Reshaping a nanobody against a thiol-disulfide oxidoreductase

A phenylalanine on a helix marked this site on a thiol-disulfide oxidoreductase from Alphaproteobacteria. It belonged to a largely nonpolar patch, bordered by arginines and by a loop rich in acidic residues. The binder was a nanobody of 113 residues, numbered sequentially along the chain. All structures and binding effects described here were computed, not measured.

Target sequence: MDRWRNRPAEDAPDGLILFDGVCLLCSRWVRFTIDWDPEMRFRFLSIQSEAGRRFAEAMGVSPDAPETNVVILHGRAWFKSDAALTVLAELRSTRRLGLLKRVPRWMRDPVYDVIAQNRYRLFGRSDVCMAPSPADRARFLS

Starting nanobody: QVQLVESGGGLVQPGRSLRLSCAASGYTLSNSYAAWYRQAPGKQRELVASIFLDVIIEYADSVKGRFTISRDNGKNTVYLQMNSLKPEDTAVYYCNVRRHKYWGQGTQVTVSS

Modelled complex:
């Protein structure tokens, strides 16, 4: 069965985003999401934190070699390109990008996988986990 | 049938402590979202504390440092330890699981001289 198909997650809080805190692409994605989420609907878990590792394990994501980010929204867990598009669909300025969910996952997840598998080589890696600004610190869970 | 039974409320003096319990039946709390909300007279129900996977814990700013949420999976029970109680903590406290889906009937907490 497709391991990364979105699935019910009514036992989890909405607005939770798991991300790779040492991946520079992932940090830019989080920064973008924070900047366009003035209603503070999303909270972030770095996979490097204890809480992030526990969440990754609960979602079936490898904490040491994560296959995908994870988004909990609308009572569901979303993976790979679904996760990215679900977030974009919630943000006022990028809501139209949610229409890309009409494209089948078998077409868009390979693109996601290429980017994700090469994220450090293409975009860089930090020696330390992303540290939020003091103003955004409440949005990060540990 | 899911049932949530809150207990531990009462009348206490300011500065004292109470421990609220929410015992669940028909639903297994382990590794699930659970939360405490409260509603004071004339006010909207507000989140007080929530717990998910025992390590993802959130508190309202007004109770941070004074209240502690915890869970005992063996007893299928969620707790709220309320220390340094203030008169503004006076409210009916509700247990919630599955994020707004299942609610208890509430337990009254009154903090008064």
């Amino acid at each position: 069965m497709d391991r990364w198909r979105n699935r019910p997650a009514e036992d989890a809080p909405d607005g939770l985003i798991l991300f790779d805190g040492v991946c520079l692409l992932c940090s830019r994605w989080v920064r973008f999401t924070i900047d366009w989420d003035p209603e503070m609907r999303f909270r972030f878990l770095s996979i490097q934190s204890e809480a992030g590792r526990r969440f990754a394990e609960a979602m079936g994501v490898s904490p040491d070699a994560p296959e995908t980010n994870v988004v909990i929204l609308h009572g569901r867990a979303w993976f790979k390109s679904d996760a990215a598009l679900t977030v974009l669909a919630e943000l006022r300025s990028t809501r139209r990008l949610g229409l890309l969910k009409r494209v089948p996952r078998w077409m868009r997840d390979p693109v996601y996988d290429v980017i994700a598998q090469n994220r450090y080589r293409l975009f860089g890696r930090s020696d330390v986990c992303m540290a939020p600004s003091p103003a955004d610190r409440a949005r990060f869970l540990s | 049938q899911v049932q949530l039974v809150e207990s531990g409320g009462g009348l206490v003096q300011p500065g004292r402590s109470l421990r609220l319990s929410c015992a669940a039946s028909g639903y297994t709390l382990s590794n699930s979202y659970a939360a405490w909300y409260r509603q004071a007279p004339g006010k909207q129900r507000e989140l007080v504390a929530s717990i998910f996977l025992d390590v993802i814990i959130e508190y309202a700013d007004s109770v941070k440092g004074r209240f502690t949420i915890s869970r005992d999976n063996g007893k299928n029970t969620v707790y709220l330890q309320m220390n340094s109680l203030k008169p503004e903590d006076t409210a009916v406290y509700y247990c919630n699981v599955r994020r707004h889906k299942y609610w208890g009937q509430g337990t009254q907490v009154t903090v008064s001289s």

In the starting model, the nanobody's CDR2 loop covered that phenylalanine, the target's Phe55, while CDR1 and CDR3 met the target's loop from Glu10 to Asp14. Each step made one or more swaps in the current lead, initially the starting nanobody, and was compared with it.

Step 1. L53F changed the CDR2 leucine that lay against the target's Phe55 and Ala58 and hydrogen-bonded to its Arg54 through the backbone. Predicted binding was weaker, and the swap was dropped. The phenylalanine touched Arg54 and Phe55, but the hydrogen bond and the Ala58 contact were gone. The whole pose shifted, costing the binder's Tyr33 its backbone bond to the target's Asp11. The ring was probably too bulky to sit where leucine had.

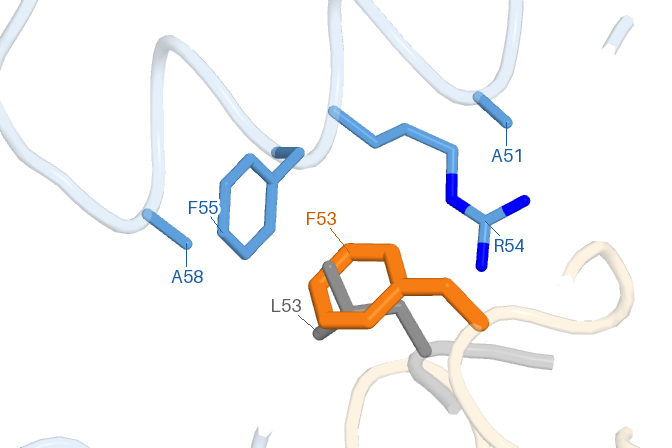
L53F beside the target's Arg54, Phe55 and Ala58, with the old side chain in gray, the new one in orange and target residues in blue. Each close-up shows one of several predicted models, with close polar atoms joined by dashes; the description keeps to bonds found in a majority of the models.

Step 2. Y33H replaced the CDR1 tyrosine that rested on the target's Ala12 and Pro13 and shared a backbone hydrogen bond with its Asp11. Predicted affinity was about the same, so the current lead stayed. Histidine kept all these contacts, although the binder's Lys101 lost a salt bridge to the target's Glu10. A smaller ring seemed sufficient here.

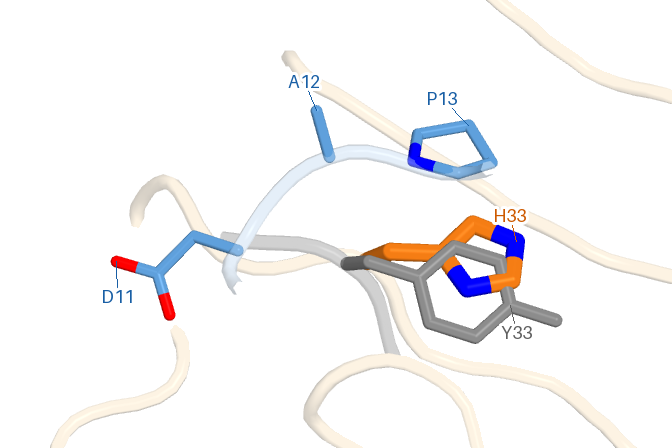
Y33H with the target's Asp11, Ala12 and Pro13.

Step 3. S32I+L53D+V55P altered the binder's Ser32, which grazed the target's Asp11, along with Leu53 and Val55 in CDR2. Leu53 covered the target's Phe55 and Ala58, and Val55 its Ala51 and Arg54. The predicted effect was strongly negative, and the set was discarded. No reliable binding arrangement emerged. A charge on a nonpolar patch or a proline constraining the loop could have been responsible, but the swaps could not be separated.

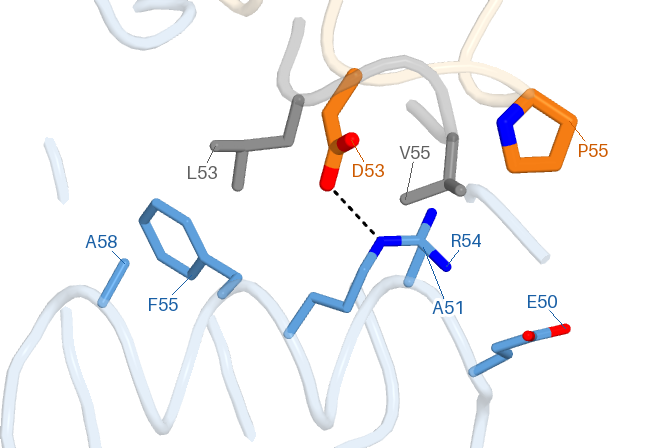
L53D and V55P near the target's Ala51, Arg54, Phe55 and Ala58.

Step 4. L53V shortened the binder's leucine over the target's Phe55 and Ala58. Predicted affinity was far lower, and leucine stayed. The variant could not be placed on the target with confidence. Valine is also nonpolar, but it branches closer to the backbone and has less reach. Together with step 1, this suggested that the position needed a particular shape as well as hydrophobicity.

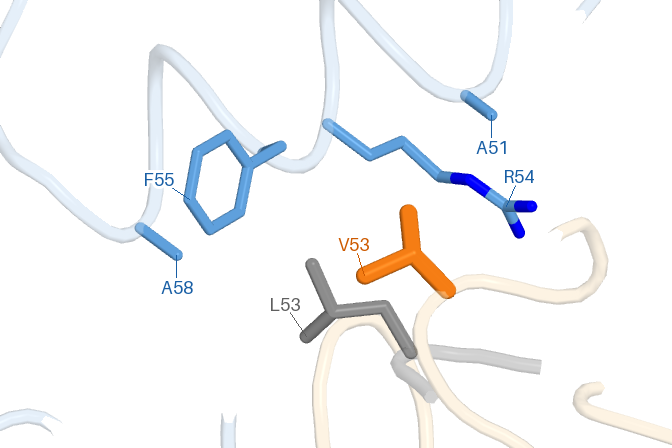
L53V facing the target's Arg54, Phe55 and Ala58.

Step 5. S32N+F52M+V55L changed the binder's Ser32 at the edge of the target's Asp11, and its Val55 beside the target's Ala51 and Arg54. It also replaced Phe52, the CDR2 ring lying against the target's Ala12, Pro13, Leu16 and Phe55. The combination was predicted to diminish binding sharply and was set aside. Its position on the target was uncertain. Trading a flat ring for flexible methionine was a plausible cause, though not an isolated one.

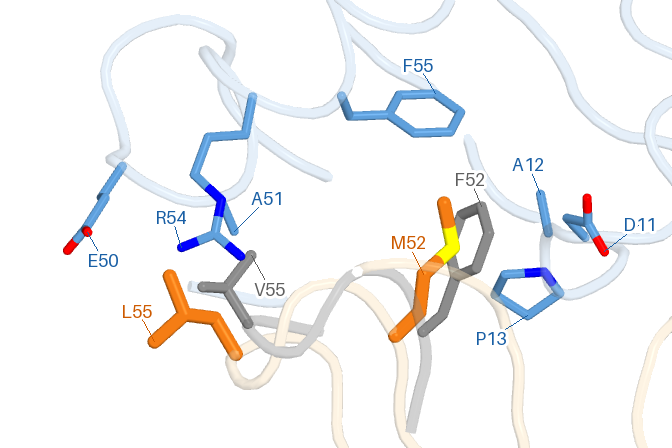
F52M and V55L with the target's Ala12, Pro13, Ala51, Arg54 and Phe55.

Step 6. R99N replaced the CDR3 arginine that leaned on the target's Pro13 and Asp14. Predicted binding was stronger, and this variant became the current lead. Asparagine formed a hydrogen bond to the backbone of the target's Ala12. In this setting, a short amide bonding to the main chain may have offered more than a long side chain that had made no salt bridge.

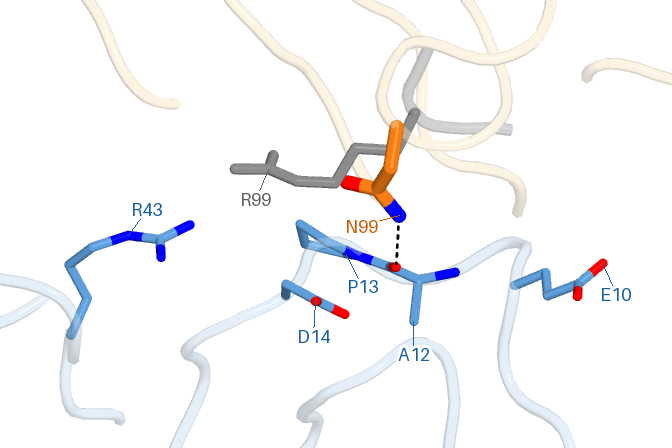
R99N beside the target's Glu10, Ala12, Pro13 and Asp14.

Step 7. E58Y changed the CDR2 glutamate that formed a salt bridge with the target's Arg43 and touched its Leu141. Predicted affinity was lower, so glutamate was retained. Tyrosine only brushed Arg43, and the binder's Leu53 lost contact with the target's Ala58. The binder's Asn99 gained a contact with the target's Asp14, but this apparently did not make up for the missing charge pair.

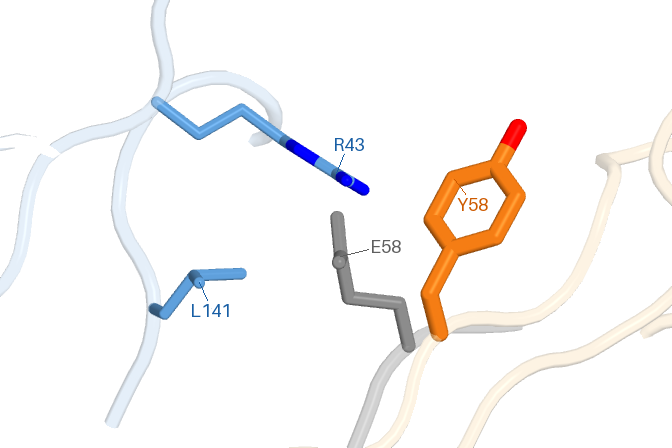
E58Y with the target's Arg43 and Leu141.

Step 8. R98Y replaced the CDR3 arginine that made salt bridges to the target's Glu10 and Asp11. The predicted effect was roughly neutral, and the swap was not adopted. Tyrosine lay against both acids without pairing charges, while the binder's Tyr27 lost its hydrogen bond to Asp11 and Ser32 lost its contact there. Salt bridges near solvent often bring little net gain, because both partners must shed water, which may explain the tolerance.

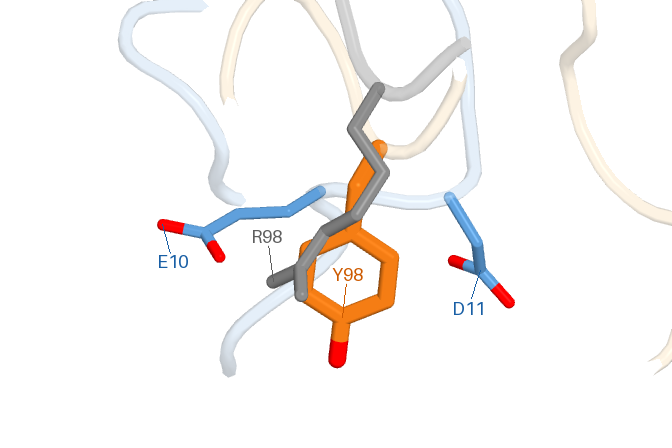
R98Y next to the target's Glu10 and Asp11.

Step 9. N31T altered a CDR1 asparagine that, in the current lead, hydrogen-bonded to the target's Arg54. Predicted binding was essentially unchanged, and asparagine stayed. Threonine made no persistent contact with the target, so the original bond probably contributed little.

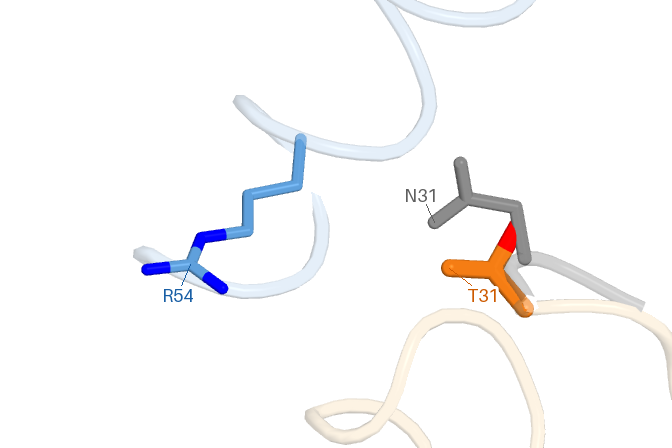
N31T and the target's Arg54.

Step 10. S32N, this time alone, changed the CDR1 serine resting against the target's Asp11. It was predicted to boost binding and joined R99N in the current lead. Asparagine touched the same aspartate, so the contacts did not explain the gain. The result did suggest that the trouble in step 5 had come from the CDR2 swaps or from the combination.

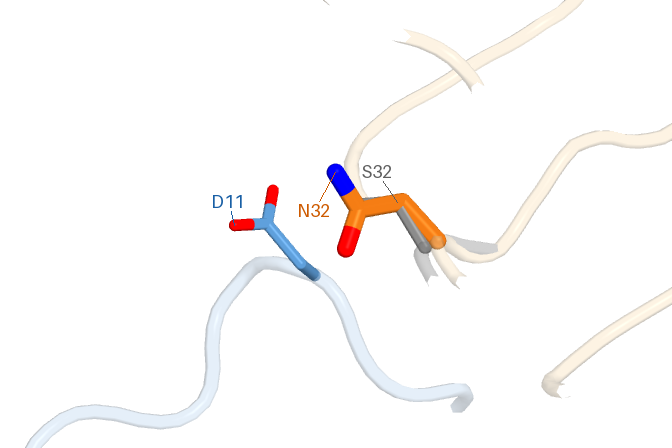
S32N alongside the target's Asp11.

Step 11. F52Q put a polar amide in place of the binder's ring against the target's Ala12, Pro13, Leu16 and Phe55. Predicted binding was much weaker, and the swap was rejected. The model gave no dependable placement for the nanobody. Phe52 had spanned the target's loop, strand and helix, and glutamine probably could not cover that nonpolar surface. Step 5, which also removed the ring, fitted this reading.

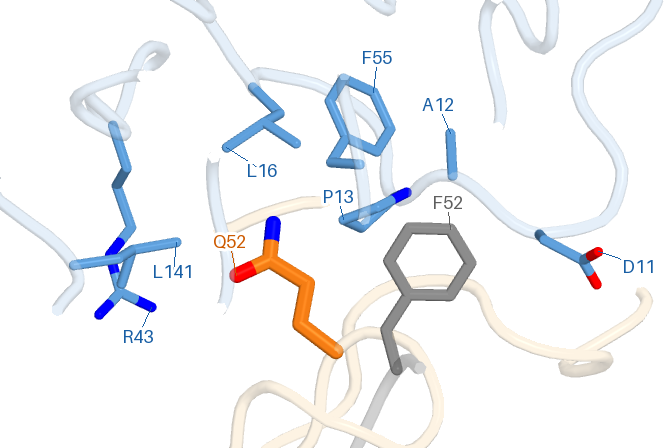
F52Q among the target's Ala12, Pro13, Leu16 and Phe55.

Step 12. Y33H returned, now next to Asn32. The binder's Tyr33 still lay on the target's Ala12 and Pro13, with its backbone bonded to Asp11. Again predicted affinity hardly moved, and the current lead was kept. Histidine reproduced the contacts, as expected if the backbone and a flat ring did most of the work.

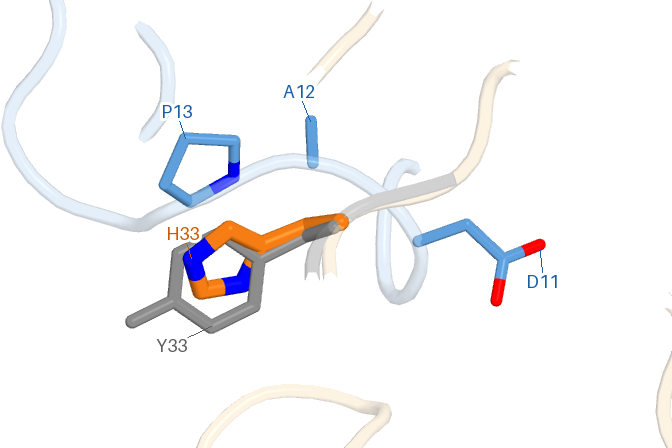
Y33H against the target's Asp11, Ala12 and Pro13.

Step 13. Y33N+L53E+I56N changed the binder's Tyr33 on the target's Ala12 and Pro13, and its Leu53 on the target's Arg54, Phe55 and Ala58. It also replaced Ile56 in CDR2, which touched the target's Leu45 and Phe55. The predicted effect was heavily negative, and none of the swaps was carried forward. No trustworthy complex was obtained. Each swap put a small or flexible polar group on largely nonpolar surface, so any or all could have contributed.

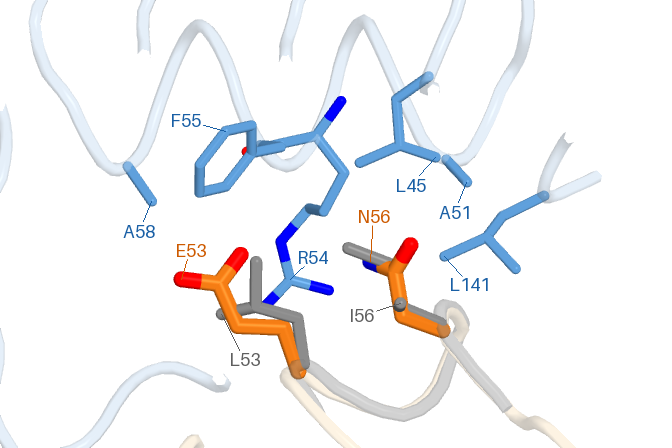
I56N and L53E, overlaid on the earlier design's pose, near the target's Leu45, Arg54, Phe55 and Ala58.

Step 14. Y27R replaced the CDR1 tyrosine that lay against the target's Asp11 and hydrogen-bonded to it. This swap was predicted to diminish binding and was left behind. Despite its complementary charge, arginine made only glancing contact with the aspartate. The rigid tyrosine had probably held its bonding group in a position that the flexible arginine did not adopt.

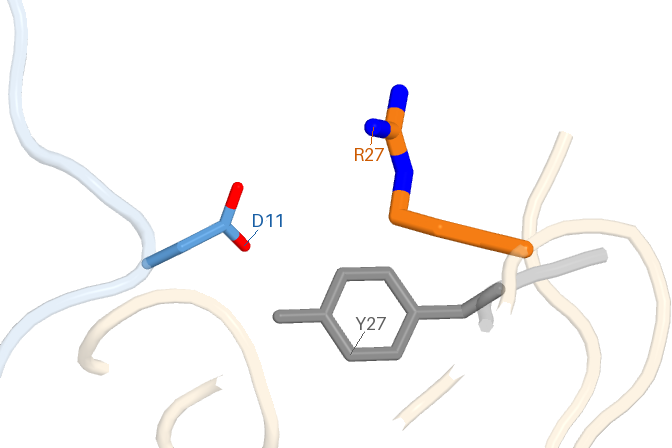
Y27R near the target's Asp11.

Step 15. Y33H+F52Y+N99R changed the binder's Tyr33, on the target's Asp11 to Pro13, and its Phe52, on the target's Ala12, Pro13, Leu16 and Phe55. It also reverted Asn99, which by now touched the target's Pro13 and bonded to the backbone of Glu10, Ala12 and Asp14. Predicted affinity was higher, and the variant became the current lead. His33 and Tyr52 kept their predecessors' contacts. Arg99 sat differently than at the start, forming a salt bridge with the target's Asp14 and reaching its Glu10, His74 and Gly75. The new hydroxyl or the repositioned arginine may have helped, but no swap could be credited individually. Y33H alone had been neutral, and step 6 had favored asparagine over arginine, so context probably mattered.

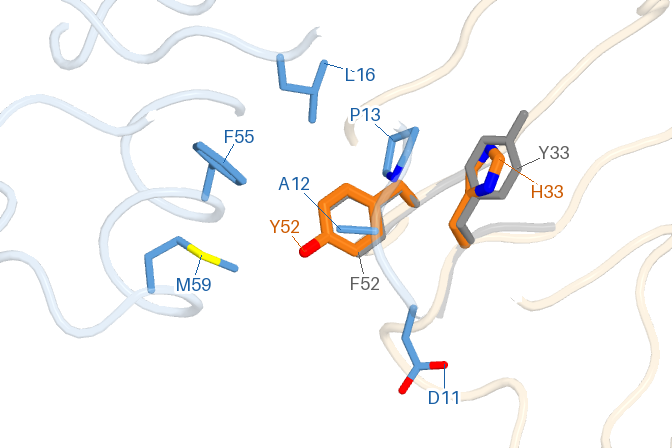
F52Y and Y33H with the target's Asp11, Ala12, Pro13, Leu16 and Phe55.

Step 16. V55T+R98K+R99Y altered the binder's Val55, against the target's Ala51 and Arg54, and both CDR3 arginines. Arg98 paired with the target's Glu10 and Asp11, while Arg99 paired with its Asp14 and reached His74 and Gly75. Predicted binding was weaker, and the current lead stood. Thr55 touched only Ala51, and Lys98 touched Glu10 without a salt bridge. Tyr99 lay on Pro13 and Asp14 and made a backbone bond to Glu10. Losing the charge pairs at both CDR3 positions may have been costly, but so may the more polar residue on the helix.

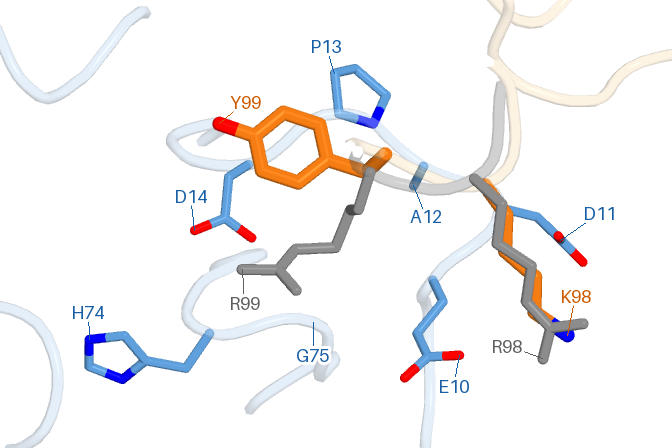
R99Y and R98K with the target's loop from Glu10 to Asp14, plus His74 and Gly75.

The best design overall came from step 15. It differed from the start by S32N+Y33H+F52Y, with arginine restored at position 99. Its predicted binding was far stronger than that of the starting nanobody, and its interface was modelled with confidence.

Final nanobody: QVQLVESGGGLVQPGRSLRLSCAASGYTLSNNHAAWYRQAPGKQRELVASIYLDVIIEYADSVKGRFTISRDNGKNTVYLQMNSLKPEDTAVYYCNVRRHKYWGQGTQVTVSS

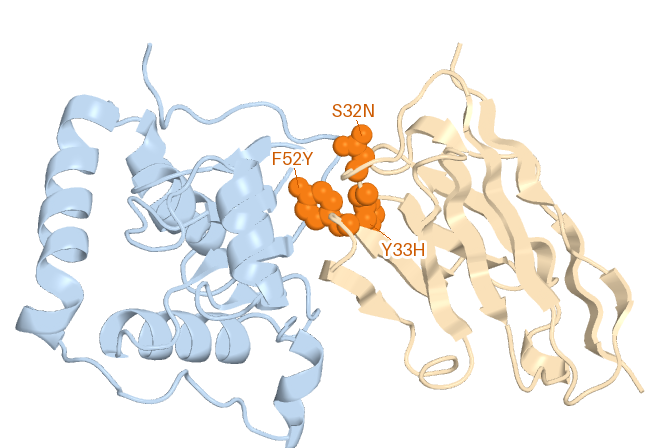
The final complex, with the target in pale blue, the nanobody in pale orange and side chains that differ from the start as orange spheres.

For this target, the predictions favored a closely fitted, largely nonpolar CDR2 over Phe55. Binder position 52 suited an aromatic ring, phenylalanine or tyrosine, spanning the target's Ala12, Pro13, Leu16 and Phe55. Position 53 preferred leucine to both a larger and a smaller nonpolar residue. The binder's Val55 and Ile56 completed the patch, though neither was varied alone, and its Glu58 supplied a favored negative charge opposite the target's Arg43.

Along the target's acidic loop, the predictions favored the binder's Tyr27 and Asn32 against Asp11, with tyrosine or histidine at position 33 over Ala12 and Pro13. CDR3 was more adaptable: position 98 accepted arginine or tyrosine, and position 99 did well with asparagine or arginine, depending on the other swaps. The predictions argued against removing the ring at 52, resizing Leu53, giving up the charge at 58, or introducing an arginine at 27 merely because an acid lay nearby.